Student: The target is 3-deoxy-D-manno-octulosonic acid kinase from Gammaproteobacteria.

Target sequence: MRHYYRGGLWGKFNRDRYRLGALAQTRSFAEFRLLHQLHAAGLAVPKPIAARVTIGRLGICYQADILLEKLQDGEDLCGYLVRNNLNGTEWQRIGGLIRQMHDLQVCHTDLNAHNIFVQEKGEKQYWLLDFDKCGLQPGEHWKSNNLERLHRSFLKEVGRMGIHFTEADWQQLKSGYQG

Starting minibinder: MSKKKKRITKIEVFVLSELPRNSKDVKELLAKIFKDPLSVVSRLTKEEEDDDEIVRFVFEYED

In silico complex, binder last:
Amino acid sequence: MRHYYRGGLWGKFNRDRYRLGALAQTRSFAEFRLLHQLHAAGLAVPKPIAARVTIGRLGICYQADILLEKLQDGEDLCGYLVRNNLNGTEWQRIGGLIRQMHDLQVCHTDLNAHNIFVQEKGEKQYWLLDFDKCGLQPGEHWKSNNLERLHRSFLKEVGRMGIHFTEADWQQLKSGYQG
Amino acid sequence: MSKKKKRITKIEVFVLSELPRNSKDVKELLAKIFKDPLSVVSRLTKEEEDDDEIVRFVFEYED
Repeated sequence: MRHYYRGGLWGKFNRDRYRLGALAQTRSFAEFRLLHQLHAAGLAVPKPIAARVTIGRLGICYQADILLEKLQDGEDLCGYLVRNNLNGTEWQRIGGLIRQMHDLQVCHTDLNAHNIFVQEKGEKQYWLLDFDKCGLQPGEHWKSNNLERLHRSFLKEVGRMGIHFTEADWQQLKSGYQG
Repeated sequence: MSKKKKRITKIEVFVLSELPRNSKDVKELLAKIFKDPLSVVSRLTKEEEDDDEIVRFVFEYED
């Protein structure tokens, strides 16, 4: 019981290592706390399991990483859209997911097509990934720009990867965002 | 000149309270999942609740 992470359970976690720098230890624990708050609030984010920081002589951080629950039976949205389409209702659900995050006053500083996970475990489920350097931001002014960042990411991936994305799809996402 | 200060490495781990929480289980997490080479030789120096559902473990190694 206390050893559930031994043996076959160890493969159920994703480990992300932070690039070392002046703020690596702060980022590791900040992401852990943010994900815990978001997960407790019901946002579809990977459950944080642990965060670790190793600090050596003179307070120098040598290692910083986070352990997250590994999402199964899916892939990032960019990879999914290379081979598949989403219908209007599915785009609306992605918009709704982003609205939930914004209603919690979280600005996702790296919102893009690779940071949305599409899970097909019966019904499709959508998850937000990679909250490194993300945080709470007061006000409303940033929300449209954060959403437009995602729009630009989709347009970039049409050119780069040939993903199945049109402006009609974007209008469906915006409709779901607005409610 | 001889060294005047101890050289201490600290490993800080935040873990959800619903997971295994004793220092032995956290050391296994450090060794097996985080691949931390100091996990075996480090000693628990602090265990405290950081939040309702988050526990902070501090291990130290003096070289």

Every structure and effect on binding here comes from computation rather than experiment.

What happens to binding if we give the binder Asp25→Glu + Leu29→Phe + Asp36→Ile?

Tutor: Predicted binding gets much weaker, and the mutant has no reliable placement. Binder Asp36 forms a salt bridge with target Arg52 and a hydrogen bond to target Thr54, which isoleucine's side chain cannot do. That may matter, but the other edits could contribute. The starting design stays.

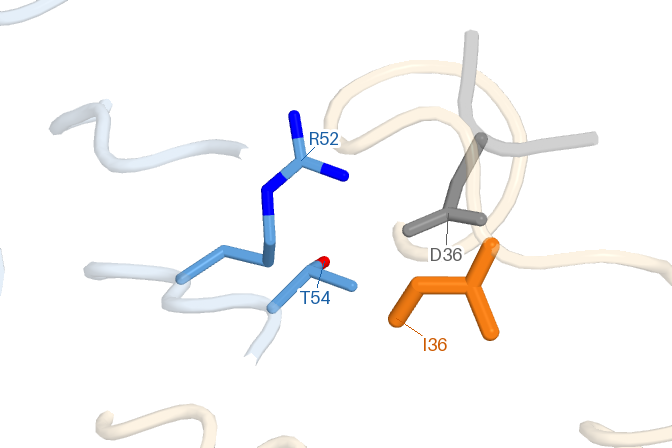
Asp36→Ile overlaid on the earlier pose near target Arg52 and Thr54, with the old side chain gray, the new orange and target residues blue. Here and below, any dashes link polar atoms that lie close in one sampled model; only those that persist from model to model count as bonds in the text.

Student: What is the net effect of Pro20→Leu + Asp25→His + Asp50→Glu + Glu53→Ser?

Tutor: A net loss in predicted binding, so it is dropped. The binder shifts, and its position 50 loses the salt bridge to target Arg33. The short Ser53 still hydrogen-bonds to target His36 but no longer rests against it. Binder positions 20 and 25 make no lasting contact either way.

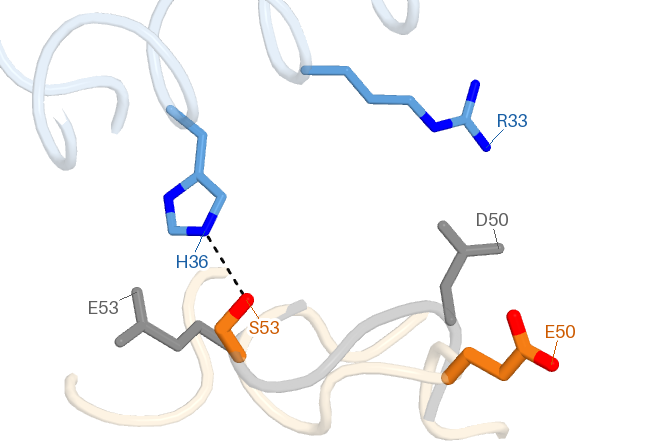
Glu53→Ser + Asp50→Glu beside target Arg33 and His36.

Student: With Glu12→Tyr + Ile33→Asn + Glu53→Phe, would the complex be more or less stable?

Tutor: Less stable, as modelled. Binder Glu12 lies against target Phe29 and pairs its backbone with target Val53. In the shifted mutant, Tyr12 meets target Arg52 and Thr54 instead. Binder Asn33 still touches target Leu67, but Phe53 loses hold of target His36.

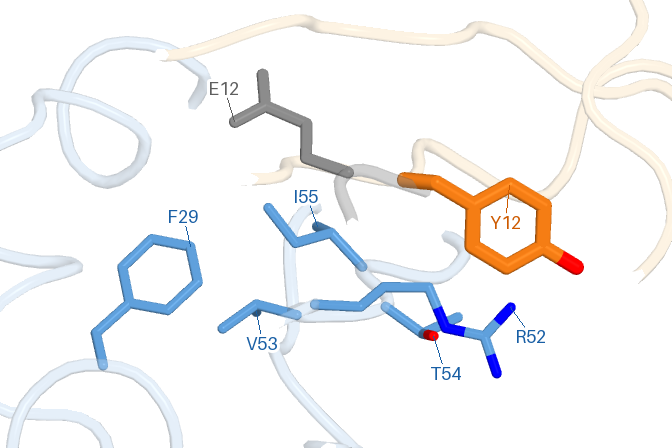
Glu12→Tyr with target Phe29 and the strand from Arg52 to Ile55.

Student: Is Ile11→Thr + Glu12→Trp + Ile54→Ser a favourable change?

Tutor: No, it is predicted to be unfavourable, so the start remains. The binder's first strand appears to slip by a residue: its positions 11 and 13 take over the backbone bonds that 10 and 12 make to target Ile55 and Val53. Trp12, like tyrosine, ends up against target Arg52 and Thr54. Binder Ser54 also gives up isoleucine's contacts with target Phe32 and His36.

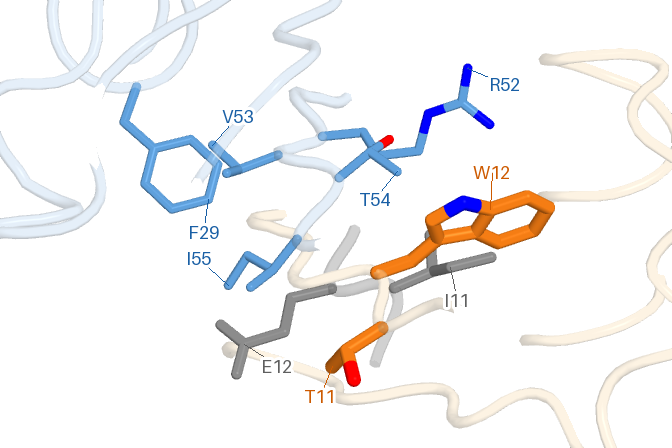
Glu12→Trp + Ile11→Thr among target Phe29, Arg52, Val53, Thr54 and Ile55.

Student: Rank Leu19→Tyr + Glu28→Asn + Glu53→Leu + Asp63→Glu against the best design so far. Which binds more strongly?

Tutor: The best design so far, by a wide predicted margin. Leucine cannot supply the side-chain hydrogen bond from binder Glu53 to target His36, and tyrosine may fit poorly where binder Leu19 meets target Ile49. The mutant's position is too uncertain to confirm either idea.

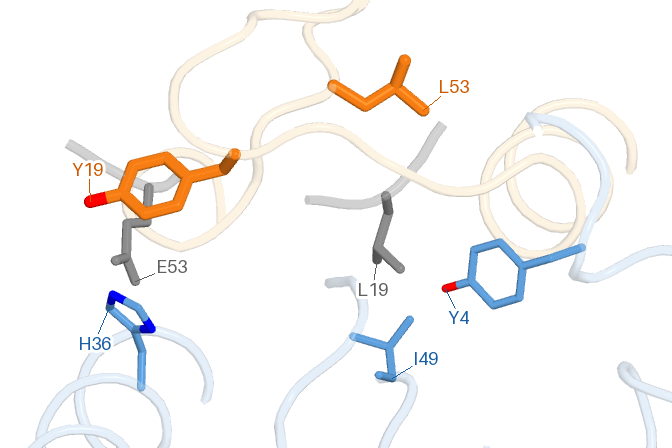
Glu53→Leu + Leu19→Tyr overlaid on the earlier pose, with target Tyr4, His36 and Ile49.

Student: What happens if we go with Lys4→His + Lys10→Gln + Glu12→Gln?

Tutor: Predicted binding improves, and all three edits carry forward. Binder Gln10 and Gln12 keep the backbone bonds to target Ile55 and Val53, Gln12 still lies on target Phe29, and His4 stays off the interface. Elsewhere, binder Asp52 engages target Arg33 and His36 as binder Glu53 lets go. Neutral glutamines may suit this strand, but their unchanged contacts don't explain the gain.

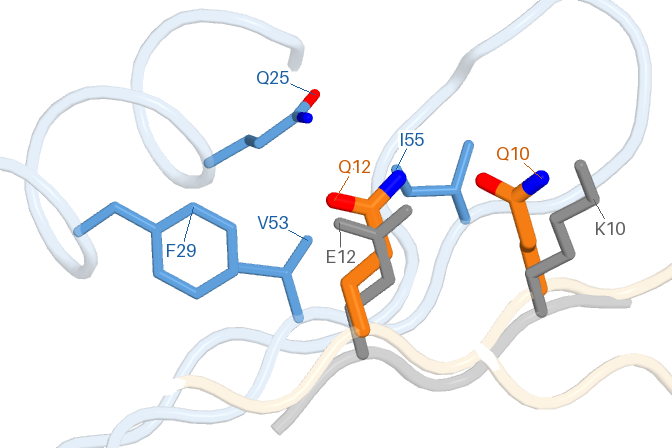
Glu12→Gln + Lys10→Gln near target Gln25, Phe29, Val53 and Ile55.

Student: What is the net effect of adding Lys6→Pro + Arg7→Gly?

Tutor: Essentially none in the prediction, so neither is kept. Binder Arg7 sits close to the likewise positive target Arg57, whereas Gly7 bonds to its backbone. Binder Thr9 gains hydrogen bonds too, and Pro6 grazes target Tyr62. Lost arginine packing or glycine's flexibility may offset those gains.

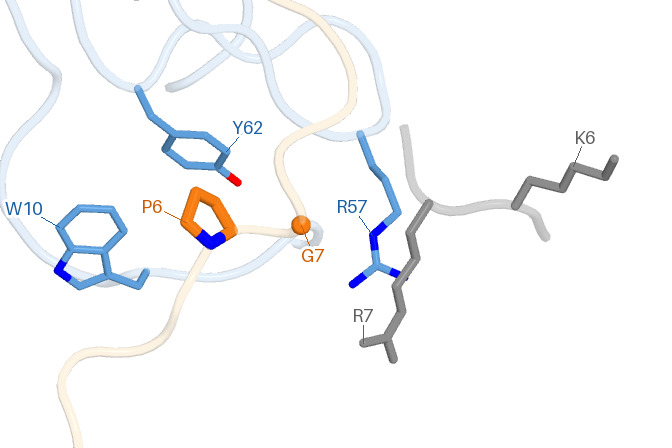
Arg7→Gly + Lys6→Pro with target Trp10, Arg57 and Tyr62, the old binder overlaid on the new pose.

Student: Would Leu30→Gln + Ile33→Gln + Asp36→Ser make the complex more or less stable?

Tutor: Far less stable by computation, with no dependable bound arrangement. The binder's helix sets Leu30 against target Arg52 and Ile33 against target Leu67, while binder Asp36 pairs with that arginine's charge. Making the helix face polar while removing the charge probably undermines this patch.

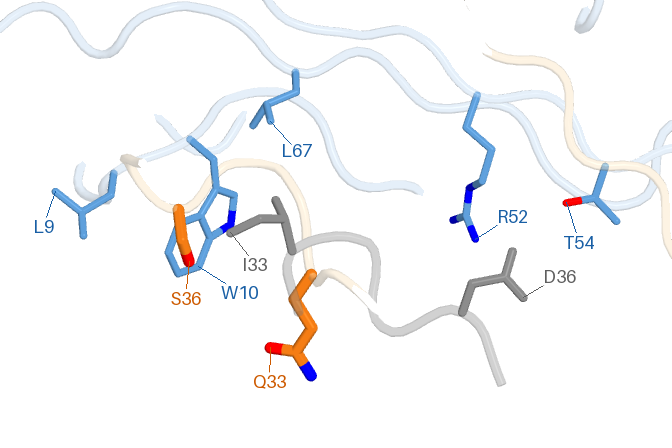
Asp36→Ser + Ile33→Gln overlaid on the earlier pose near target Trp10, Arg52, Thr54 and Leu67.

Student: Could you say whether Leu16→Gln + Asp52→Glu is favourable?

Tutor: No, it is predicted to be strongly unfavourable, and the mutant cannot be placed with confidence. Binder Leu16 nestles against target Phe32 and His36, rings that likely prefer a nonpolar neighbour. Lengthening binder Asp52 could also disturb its salt bridge with target Arg33.

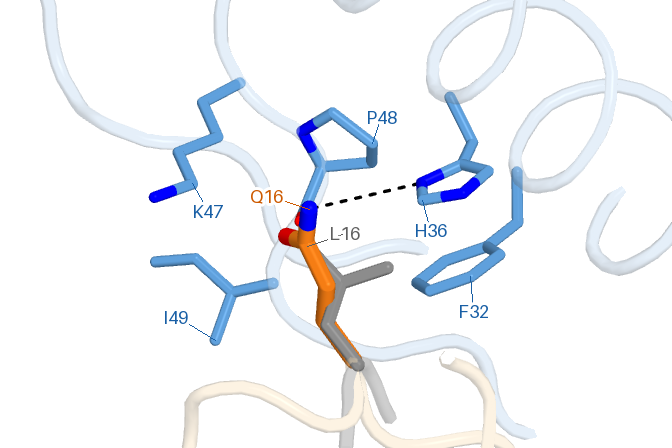
Leu16→Gln with target Phe32, His36, Lys47, Pro48 and Ile49.

Student: How does Ile8→Thr + Phe14→Val + Val15→Ile + Asp50→Glu rank against the best design so far?

Tutor: The mutant is predicted to bind more strongly, and its edits are all kept. Binder Val14 retains the contacts with target Phe29 and Phe32 and the backbone bond to target Ala51, now leaning on that alanine rather than target Arg33. Binder Ile15 settles onto target Ala50, which valine only brushes. Glu50 keeps the bridge to target Arg33, binder Glu53 replaces Asp52 at target His36, and Thr8 remains peripheral. Beta-branched residues favour strands, which may help, though no edit is isolated.

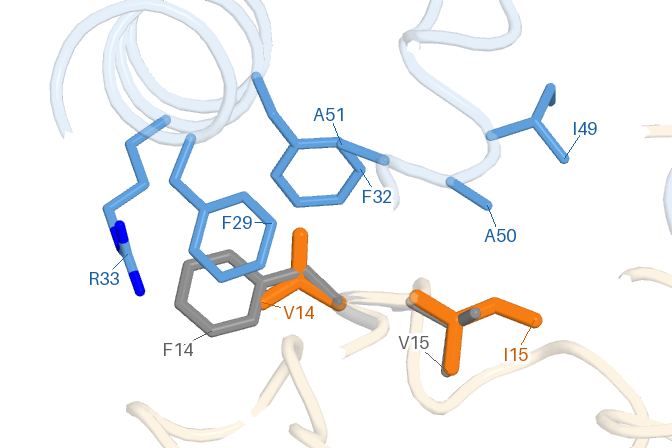
Phe14→Val + Val15→Ile against target Phe29, Phe32, Arg33, Ile49, Ala50 and Ala51.

Student: What happens to binding with Thr8→Asp + Glu53→Trp?

Tutor: It is expected to get much weaker, and no trustworthy pose emerges. Binder Thr8 only skims target Ile55 through Arg57, whereas Glu53 touches and hydrogen-bonds to target His36. A bulky indole may not fit there, though the new charge at binder position 8 could also hurt.

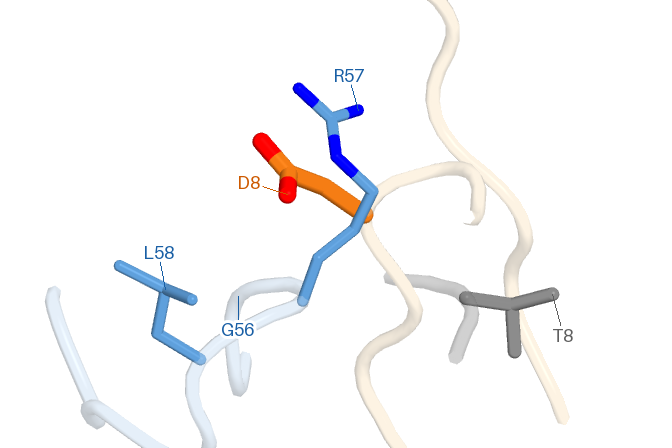
Thr8→Asp overlaid on the earlier pose beside target Gly56, Arg57 and Leu58.

Student: What is the net effect of Gln10→Ala + Leu16→Glu + Glu18→Asn + Phe34→His?

Tutor: A large predicted loss, leaving the binder's placement unresolved. Glu16 puts a charge where leucine meets target Phe32, and Asn18 cannot keep the salt bridge to target Lys47. Binder Phe34, which covers target Ala50, Arg52, Asp65 and Leu67, becomes smaller and more polar. Any of these could be responsible.

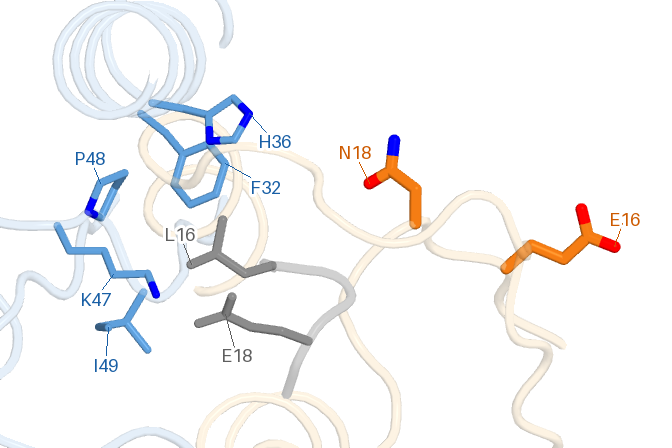
Leu16→Glu + Glu18→Asn overlaid on the earlier pose near target Phe32, His36, Lys47 and Ile49.

Student: If Gln12→Leu + Leu16→Tyr + Leu29→Phe + Ile54→Tyr went in, would the complex be more or less stable?

Tutor: Much less stable in the model, although the edited sites look reasonable. Binder Leu12 and Tyr16 keep their backbone bonds, and Tyr54 adds a hydrogen bond to target Arg33. However, binder position 16 leaves target Phe32, and binder Leu30 and Asp36 lose their packing against target Arg52. Perhaps the added rings prevent a close overall fit.

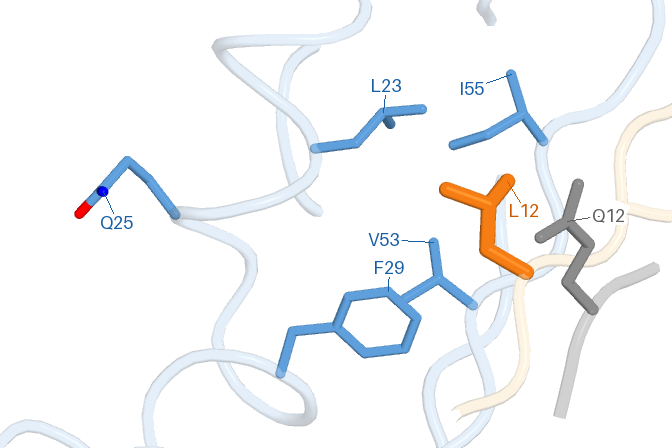
Gln12→Leu among target Leu23, Gln25, Phe29, Val53 and Ile55.

Student: Is Val13→Ile + Asp63→Asn favourable for binding?

Tutor: Yes, the prediction is favourable, and both edits carry forward. Binder position 13 switches from target Arg52 to Ala50, and binder Leu16 gains packing against target Ile49. Asn63 still touches target Arg57 but gives up the salt bridge. Isoleucine's extra carbon may fill space over the small alanine, though the two edits cannot be separated.

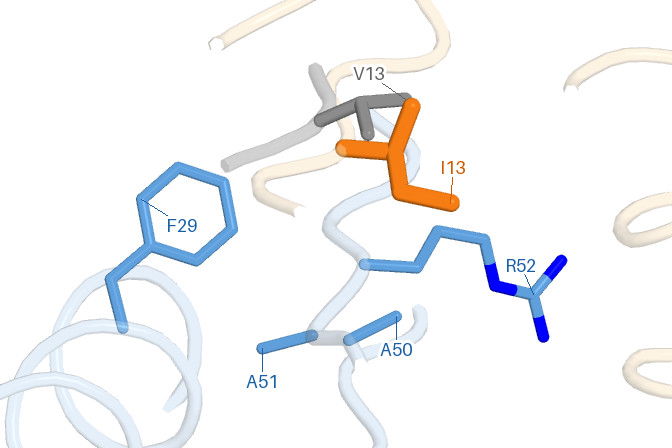
Val13→Ile near target Phe29, Ala50, Ala51 and Arg52.

Student: Which binds more strongly, Met1→Lys + Leu19→Phe + Arg21→Gln + Ile54→Lys or the best design so far?

Tutor: The best design so far is predicted to be much stronger. Binder Lys54 keeps isoleucine's contacts with target Phe32 and His36, even adding a hydrogen bond to the latter. Binder position 19 moves from target Tyr5 to Ile49, while 1 and 21 stay unengaged. These contacts don't explain the loss, though a positive charge near target Arg33 might.

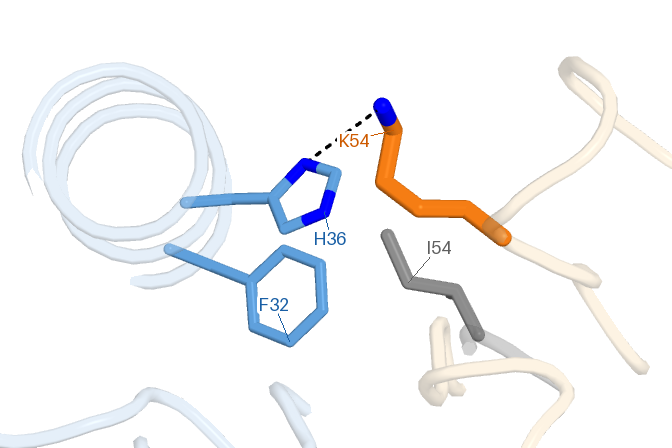
Ile54→Lys against target Phe32 and His36.

Student: What happens with Met1→Tyr + Gln10→Thr + Gln12→Phe + Phe34→Lys?

Tutor: Computed binding gets far weaker, with no convincing pose. Lysine replaces the binder ring that lies on target Ala50 and Leu67, and may repel target Arg52. Binder position 12, beside target Phe29, also becomes aromatic again, which could add to the damage.

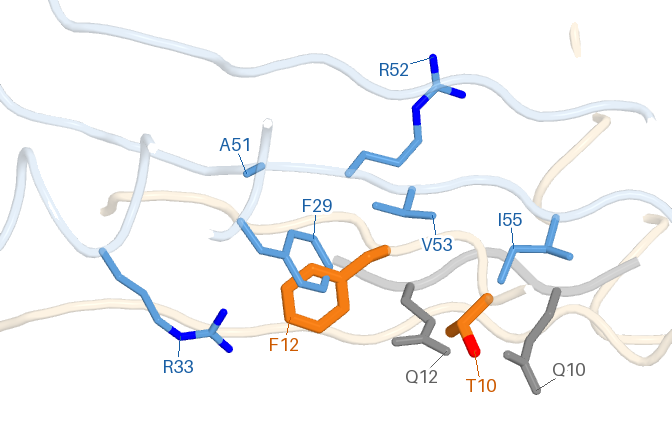
Gln12→Phe + Gln10→Thr overlaid on the earlier pose near target Phe29, Arg33, Val53 and Ile55.

Student: Which design comes out best overall?

Tutor: The one carrying Lys4→His + Ile8→Thr + Lys10→Gln + Glu12→Gln + Val13→Ile + Phe14→Val + Val15→Ile + Asp50→Glu + Asp63→Asn. It is predicted to bind far better than the start, with a confidently modelled interface.

Its sequence: MSKHKKRTTQIQIVILSELPRNSKDVKELLAKIFKDPLSVVSRLTKEEEEDDEIVRFVFEYEN

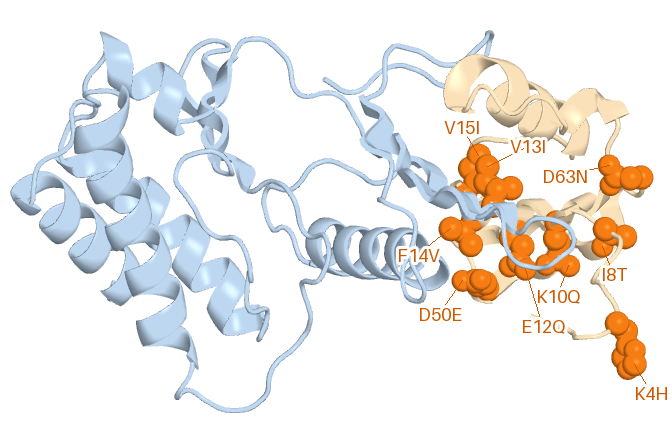
The whole final complex, with the target pale blue, the binder pale orange and side chains that differ from the start as orange spheres.

Student: So what does this target want from a binder?

Tutor: The predictions favour a binder strand whose positions 10, 12, 14 and 16 pair backbones with target Ile55, Val53, Ala51 and Ile49. They favour glutamine at 10 and 12, compact branched side chains at 13 to 15, and leucine at 16. Nonpolar binder Leu30, Ile33 and Phe34 cover the patch around target Arg52 and Leu67, while binder Ile54 covers target Phe32 and His36. Around these, binder acids at 18, 36, 50 and 53 meet target Lys47, Arg52, Arg33 and His36, respectively.

The predictions disfavour polar replacements for those nonpolar contacts, removal of those acids, and aromatic rings at binder positions 12, 16, 53 and 54. Because the edits come in groups, each preference is an inference about its position.